Designing a minibinder against gamma-glutamylcyclotransferase

The target is gamma-glutamylcyclotransferase from Nitrospirota.

Target sequence: MIYFAYGSNMDDEQMQARCPGHRVIGIGRLPNYALVFTRWSRSWNSGTADLLPEQGKEICGVLYDLTLDDLKRMDKFADYPNSYVRQDVMVEVGGETLPALTYVAIRQGVFLPSKAYLGKMIQGAEKNKIQEHYLGFLKSIRTHD

Starting binder sequence: MLKLSDEQLEALIRSVQAAGNLSDYLKEAYAAAYEEVKDLEEPVDLSAFMRSVKAKAIEFKKRQ

Computed backbone of the complex, before any changes:
């Protein structure tokens, strides 16, 4: 199953711990969506990543190949279907557009991420060599702490 | 220059078949393109695979 990660699962260390059978396909771009933080996680002490349709915006992330066991693990970590739900998206990668699965929040409101949560996103973006303008955008996000 | 292993290509086909946002003729195009390369022992170039999908999608759309 092709999975698009745009939150803390962009971090390779976390992704290896959660989904040991995963493989990286490449950098993905999801056009006409904005990155938002609409759900609070007590375990992260943080707003957690979500996506919202918005013309002219984009989200960058990592495309993974997941095993069936990894998908079951990912559902558990996302607290599917109680906290996050699955959504089919079309992701740009390597000059092509592919269908992928992602998770979108059951929204609670508007929040800020913690430094720790955003740090996972930034570390993942750096290691996967996501475009400089998107990395700069992530680094500009306010944290609550 | 992305290349897909056999396992990654199978994962893509599973995503295509499960996708609620793809038309039937496009799902058929992916399946037909996959049948042409599934027995190759080498990683598949993503751009070449997608060219095959697009060509078959045009053909299959005409049949609807």
């Amino acid at each position: 199953m092709i999975y698009f990660a745009y939150g803390s699962n962009m971090d390779d260390e976390q992704m290896q711990a959660r989904c040991p059978g995963h493989r990286v396909i490449g950098i993905g771009r999801l056009p006409n969506y904005a990155l938002v933080f609409t759900r609070w996680s007590r375990s992260w002490n943080s707003g957690t990543a979500d996506l919202l349709p918005e013309q002219g915006k984009e989200i960058c992330g990592v495309l993974y190949d997941l095993t069936l066991d990894d998908l079951k693990r990912m559902d558990k970590f996302a607290d599917y279907p109680n906290s996050y739900v699955r959504q089919d998206v079309m992701v740009e990668v390597g000059g092509e557009t592919l269908p992928a699965l992602t998770y979108v929040a059951i929204r609670q409101g508007v929040f800020l991420p913690s430094k720790a949560y955003l740090g996972k996103m930034i570390q993942g973006a750096e290691k996967n060599k996501i475009q400089e303008h998107y990395l700069g955008f992530l680094k500009s996000i306010r944290t609550h702490d | 220059m992305l290349k897909l292993s056999d396992e990654q290509l199978e994962a893509l086909i599973r995503s295509v078949q499960a996708a609620g946002n793809l038309s039937d003729y496009l799902k058929e195009a992916y399946a037909a393109a996959y049948e042409e390369v599934k027995d190759l022992e080498e990683p598949v170039d993503l751009s070449a695979f997608m060219r095959s999908v697009k060509a078959k999608a045009i053909e299959f759309k005409k049949r609807q």

All structures here are computed, so every effect on binding is a prediction and not a measurement.

Variant 1. The binder takes two loop replacements, Ser5→Thr and Asn21→Leu, and predicted binding is essentially unchanged. Ser5 only grazes the target's Arg23, and threonine makes no lasting contact. Asn21 skims target residues Asp88, Val89 and Met90, whereas leucine settles against Asp88 and Met90. The binder's Ala11 meanwhile loses its packing on target Asp65, which may offset that gain. The starting design remains the best so far.

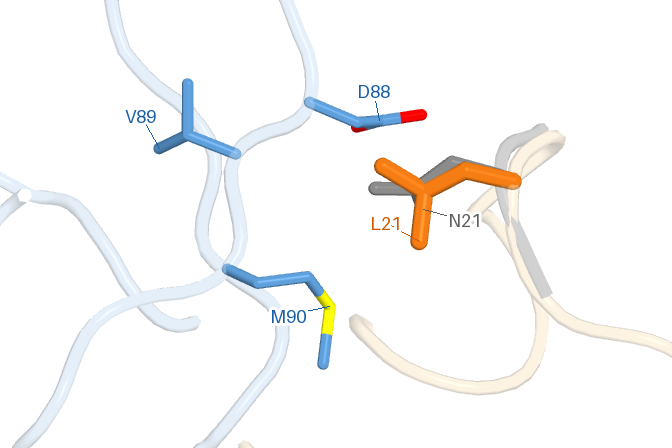
Asn21→Leu beside target Asp88, Val89 and Met90, with the old side chain in gray, the new one in orange and target residues in blue. The close-ups each come from a single predicted structure, whose polar contacts are dashed; a bond that most other predictions lack is treated as absent in the text.

Variant 2. Glu7→Val and Gln8→Met, both in helix 1, come out far behind in the prediction. Valine still rests on the target's Arg23 but cannot form the salt bridge that glutamate makes with it. Position 8 touches the target lightly with either side chain, and the binder's Leu12 loses contact with target Pro99. The missing charge pair is a plausible cause, though either replacement could be responsible. Neither is kept.

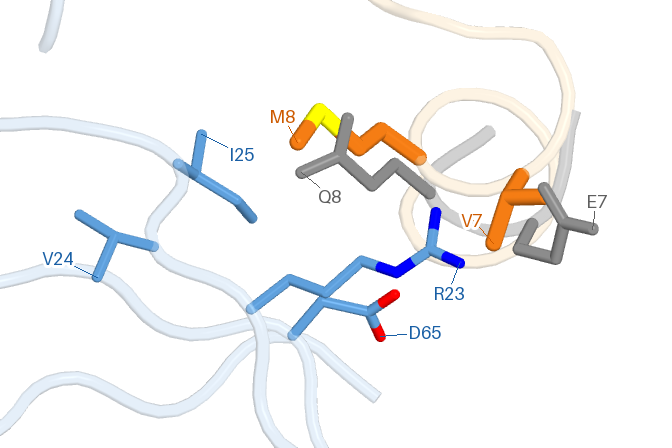
Glu7→Val and Gln8→Met with target Arg23, Val24, Ile25 and Asp65.

Variant 3. With Ser15→Arg in helix 1 and Leu22→Arg in the following loop, predicted binding is greatly reduced. Ser15 hydrogen-bonds to the backbone of target Ile2, and Leu22 lies against target Met90 and Pro99. The variant has no reliable placement on the target, so its contacts cannot be read. Long, charged side chains probably fit poorly in a close backbone contact or on a nonpolar patch. Both are discarded.

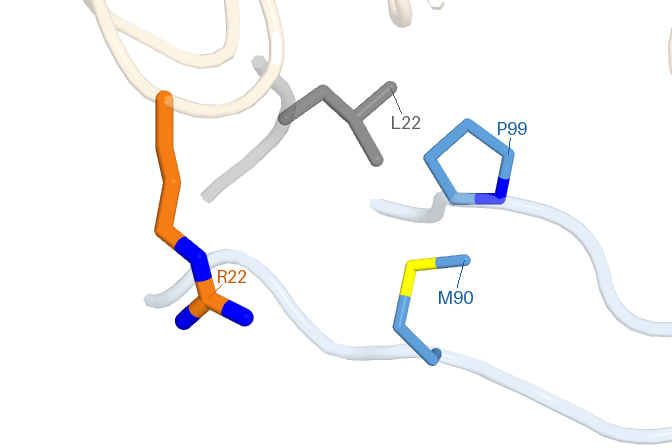
Leu22→Arg near target Met90 and Pro99, with the variant laid onto the earlier design's pose.

Variant 4. Pairing Glu7→Gln with Lys54→His is predicted to be damaging. The original residues, in helices 1 and 3, form salt bridges with target Arg23 and Glu96 respectively. The variant has neither bridge and docks differently, with Gln7 making no stable contact and His54 against target Met1. This suggests that the charge pairs help orient the binder, so far as a double replacement can tell us. The starting design stays.

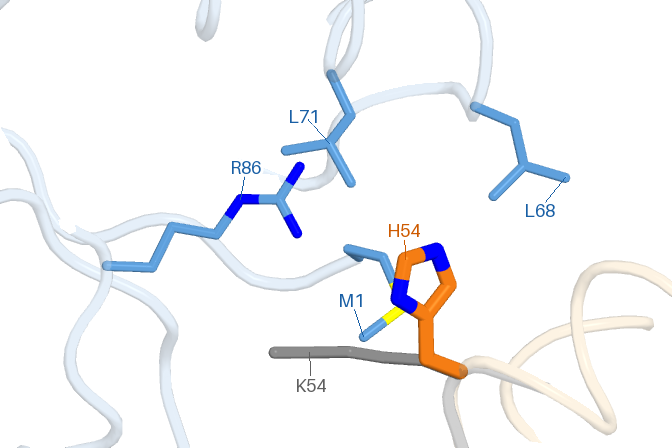
Lys54→His with target Met1, Leu68, Leu71 and Arg86, with the old binder laid onto the new pose.

Variant 5. Leu2→Lys and Leu46→Phe together fall far behind in the prediction. Leu2, in the binder's opening loop, rests on target Gly94, while Leu46 in helix 3 meets target Glu96 and Leu98. No convincing complex emerges for the variant. The added charge, the broader ring or both may disrupt this packing, and the leucines are retained.

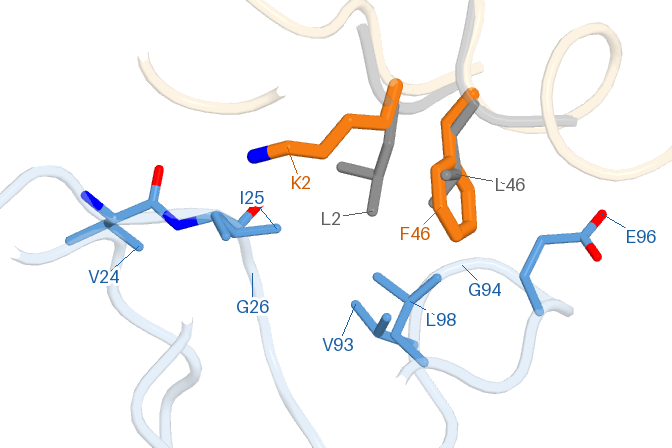
Leu2→Lys and Leu46→Phe laid onto the earlier design's pose, near target Val24, Ile25, Gly26, Val93, Gly94, Glu96 and Leu98.

Variant 6. Leu4→Ile and Val16→Tyr sharply reduce predicted binding. Leu4 is a loop residue that just brushes target Ile25, and Val16 in helix 1 sits against target Pro99. The variant's position on the target is uncertain. Tyrosine is much larger than valine, making crowding a reasonable guess, but the isoleucine may also contribute. The pair is dropped.

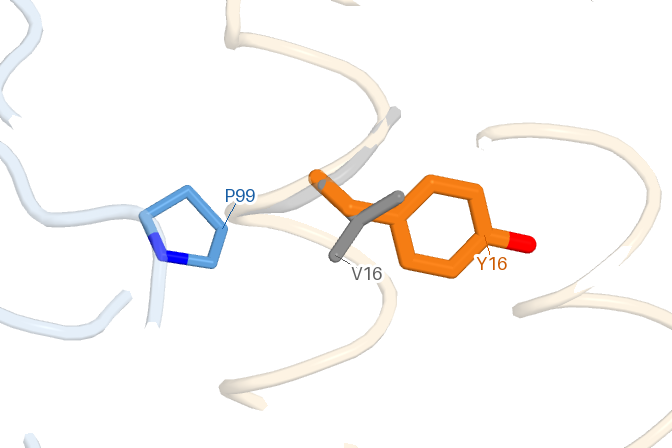
Val16→Tyr beside target Pro99, with the variant laid onto the earlier design's pose.

Variant 7. The single replacement Leu22→Met is predicted to be tolerated, with no real gain or loss. Methionine keeps leucine's packing on target Pro99 but gives up the contact with target Met90. Another nonpolar side chain of similar size can apparently serve in this loop. The starting design is still the best so far.

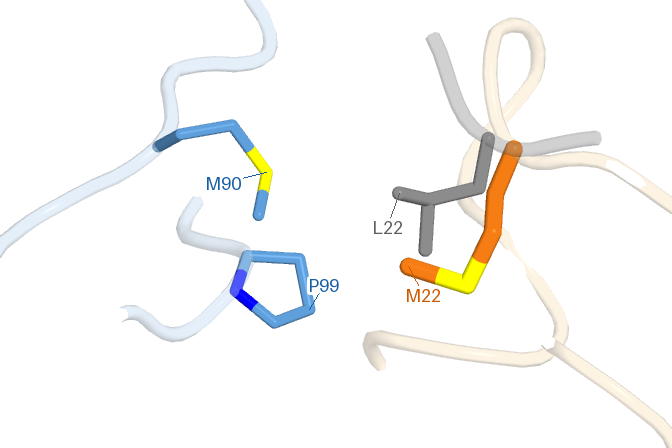
Leu22→Met with target Met90 and Pro99.

Variant 8. With Ala19→Ser and Ser47→His, predicted binding is improved. Loop position 19 stays at the fringe of target Asp88 and Pro99. In helix 3, histidine keeps serine's hydrogen bond to target Glu96, adds one to the backbone of Gly94, and lays its ring against Gly95 and Glu96. The binder's Asn21 also gains a hydrogen bond to the backbone of target Asp88 and packs against Met90. With gains in two regions, neither replacement can take the credit alone. Both are carried forward in the new best design so far.

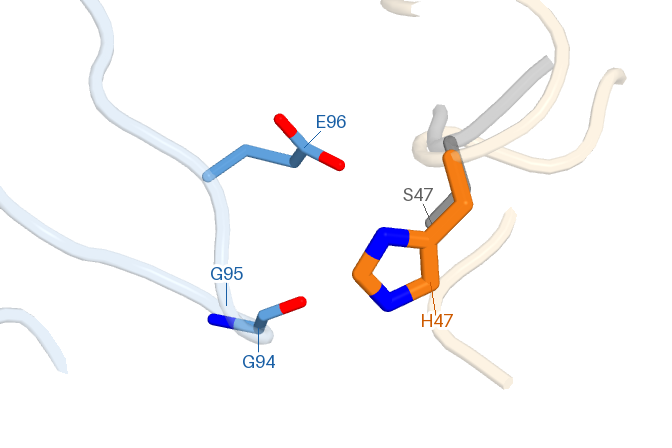
Ser47→His with target Gly94, Gly95 and Glu96.

Variant 9. Leu2→His combined with Met50→Asn is predicted to be severely damaging. In the best design so far, Leu2 rests on target Val93, and Met50 in helix 3 lies against target Glu96. The variant cannot be placed with confidence. Both replacements put polar groups where nonpolar side chains were packing, which may explain the loss, and neither is adopted.

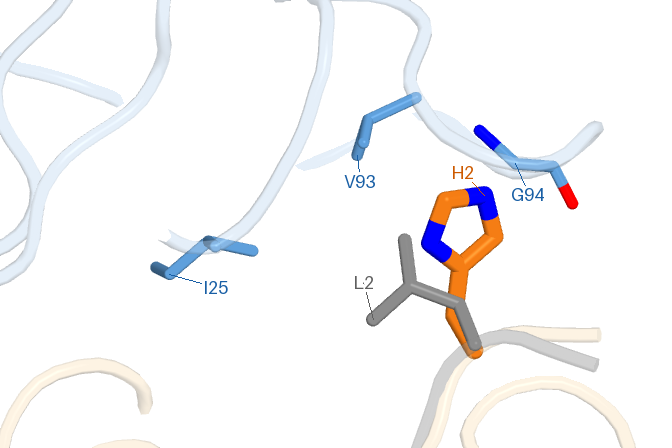
Leu2→His near target Ile25, Val93 and Gly94, with the variant laid onto the earlier design's pose.

Variant 10. Leu26→Glu, in helix 2, comes out ahead in the prediction. Neither side chain makes a persistent contact with the target, although the binder's Met50 now also reaches target Leu98. Glutamate generally suits an exposed helix surface better than leucine, so an indirect effect is possible, but the contacts do not establish the reason. Glu26 joins the best design so far.

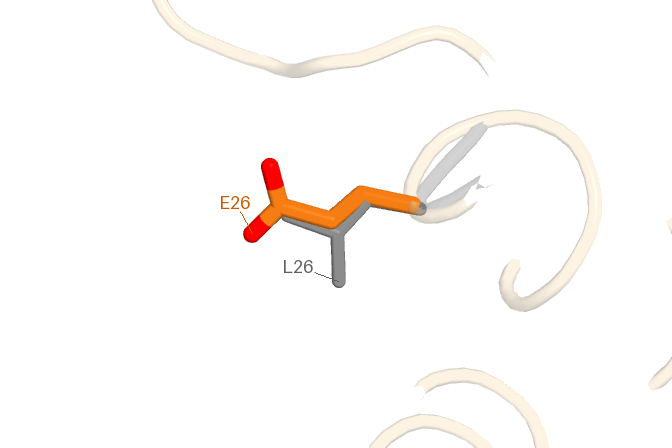
Leu26→Glu, with no target residue close enough to be drawn.

Variant 11. Ala11→Ser and Asn21→Leu are together predicted to be advantageous. Ala11 in helix 1 simply packs against target Met1 and Asp65. Serine stays against Met1 and adds hydrogen bonds to its backbone and to Asp65, while the binder's Gln8 loses its own bond to Asp65. Leu21 trades asparagine's hydrogen bond for packing across target Asp88, Val89 and Met90. The same leucine brought no net gain in variant 1, which hints that serine matters, but the surrounding sequence differs. Both enter the best design so far.

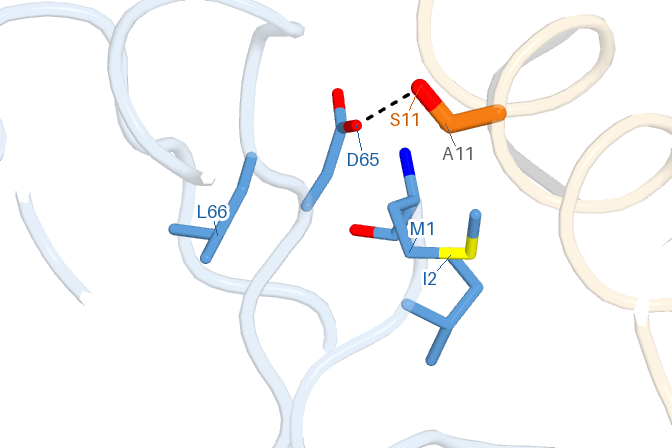
Ala11→Ser with target Met1, Ile2, Asp65 and Leu66.

Variant 12. Leu40→Thr and His47→Ser leave predicted binding about unchanged. Loop position 40 has no regular contact with the target either way. Serine at 47 gives up the ring packing and the bond to target Gly94 but still hydrogen-bonds to Glu96, and the binder's Leu2 picks up a contact with Gly94. Histidine's extra contacts therefore look dispensable here, a further reason not to credit it alone for variant 8. Leu40 and His47 stay.

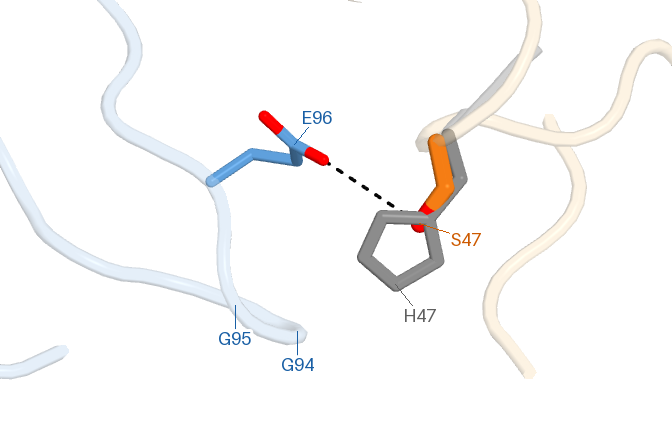
His47→Ser with target Gly94, Gly95 and Glu96.

Variant 13. The prediction puts Glu7→Ala with Leu46→Tyr far behind. At this stage Glu7 packs against target Arg23 without a salt bridge, and Leu46 still meets target Glu96 and Leu98. The variant finds no dependable binding position. As in variant 5, an aromatic ring at 46 may be too bulky, though shortening residue 7 could also be costly. Both replacements are set aside.

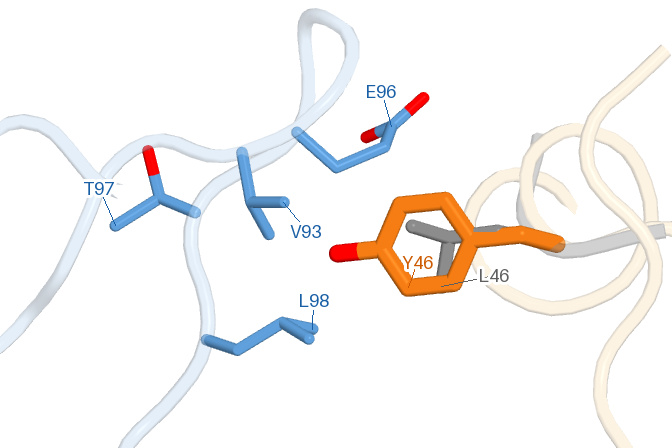
Leu46→Tyr laid onto the earlier design's pose, near target Val93, Glu96, Thr97 and Leu98.

Variant 14. After Leu4→Lys and Leu21→Ile, predicted binding is heavily reduced. Lysine loses leucine's faint contact with target Ile25, and isoleucine keeps target Asp88 and Met90 but misses Val89. Elsewhere, the binder's Gln8 loses its hydrogen bond to the backbone of target Val24 and its packing on Asp65, and Leu46 parts from target Leu98. These scattered losses suggest that the binder sits less snugly overall, without showing which replacement is responsible. Neither is carried forward.

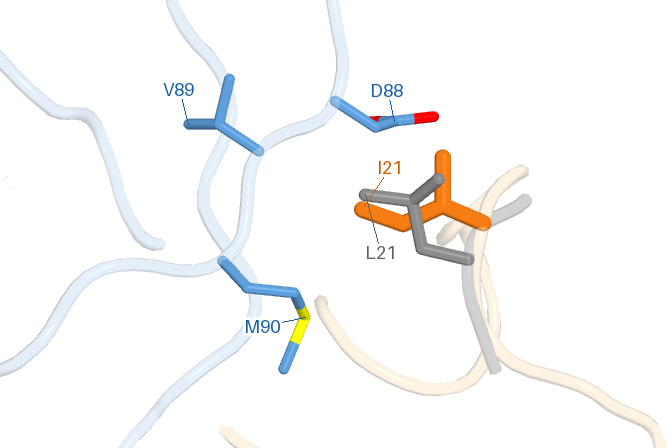
Leu21→Ile with target Asp88, Val89 and Met90.

Variant 15. Ser11→Met and Met50→Leu are predicted to be very damaging. Leu50 preserves the packing on target Glu96 and Leu98, but Met11 lacks serine's hydrogen bonds and only skims target Met1, Asp65, Leu66 and Thr67. The binder's Gln8 shifts from target Val24 and Asp65 to Arg23, and Leu2 leaves target Val93. New contacts from the binder's His47 to target Gly94 and from its Arg51 to target Glu96 evidently do not compensate. Position 11 probably needs a small side chain, although it is not tested alone. The pair is rejected.

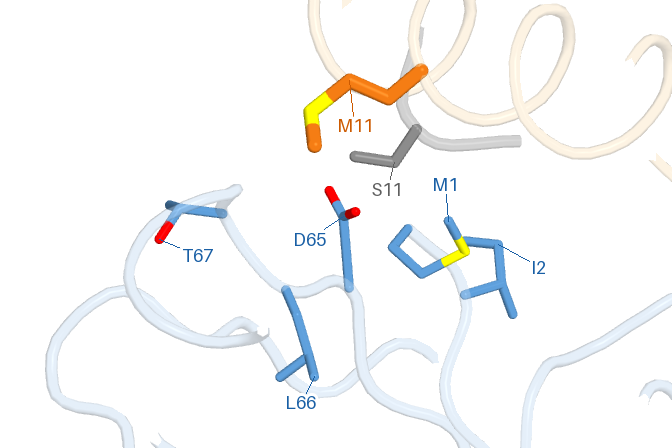
Ser11→Met with target Met1, Ile2, Asp65, Leu66 and Thr67.

Variant 16. Leu22→Gln on its own comes out behind in the prediction. Glutamine only brushes the target's Met90 and Pro99, where leucine packs. The binder's Leu12 also loses Pro99, and Gln8 loses its bond to the backbone of target Val24. Taken with the tolerated methionine and the arginine in variant 3, this suggests that position 22 needs a nonpolar side chain. Leucine stays.

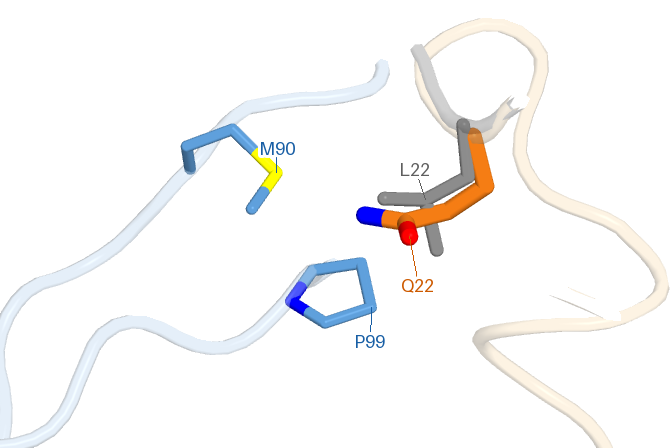
Leu22→Gln with target Met90 and Pro99.

Variant 17. With Leu12→Phe in helix 1, predicted binding is reduced by a wide margin. Phenylalanine touches the same target residues as leucine, Ile2, Leu98 and Pro99, but the binder's Met50 loses contact with Leu98. That change alone hardly explains so large a drop. The ring may fit poorly or push neighboring side chains aside, and Leu12 is kept.

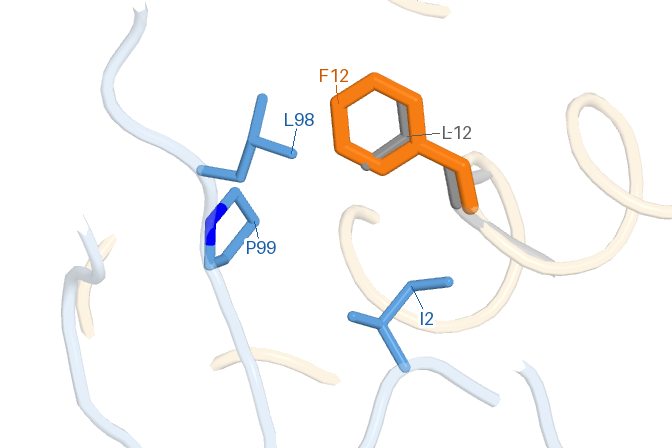
Leu12→Phe with target Ile2, Leu98 and Pro99.

The best design overall is variant 11, which carries Ala11→Ser, Ala19→Ser, Asn21→Leu, Leu26→Glu and Ser47→His. Its predicted binding is greatly improved over the start, and its interface is modeled with confidence.

Final binder sequence: MLKLSDEQLESLIRSVQASGLLSDYEKEAYAAAYEEVKDLEEPVDLHAFMRSVKAKAIEFKKRQ

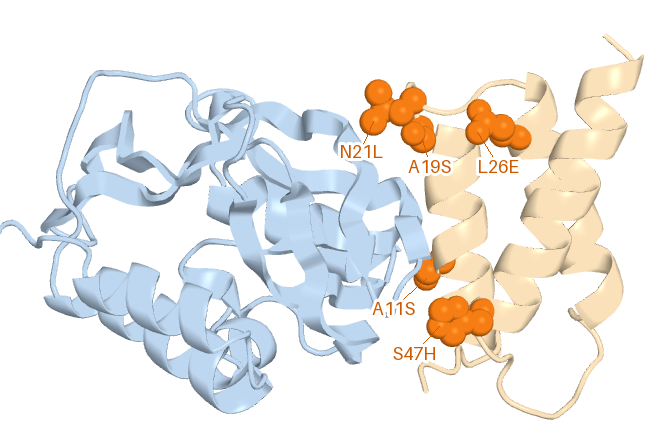
The final complex, with the target in pale blue, the binder in pale orange and side chains that differ from the start as orange spheres.

Against this target, the predictions favor nonpolar side chains of moderate size over the strand residues Ile2, Met90, Leu98 and Pro99. The binder supplies Leu12, Val16, Leu21, Leu22, Leu46 and Met50, with Leu2 covering target Val93 nearby. The most direct evidence is at position 12, where leucine is strongly preferred to phenylalanine, and at 22, where leucine or methionine serves but glutamine falls behind.

Around this core, the predictions favor polar groups with a partner in reach. Small serines at binder positions 11 and 15 bond to the backbone of target Met1 and Ile2, and Ser11 also to Asp65. The binder's Gln8 bonds to the backbone of target Val24, and its Gly20 backbone to target Asp88. Target Glu96 takes a hydrogen bond from histidine or serine at 47 and a salt bridge from Lys54, while Glu7 lies beside target Arg23. Away from the interface, glutamate is preferred to leucine at 26.

The predictions argue against aromatic rings at binder positions 12, 16 and 46, long side chains at 11 and 15, polar or charged ones at 2, 22 and 50, and replacing Leu4, Glu7 or Lys54. Apart from those at 12 and 22, these warnings come from paired replacements and are less certain.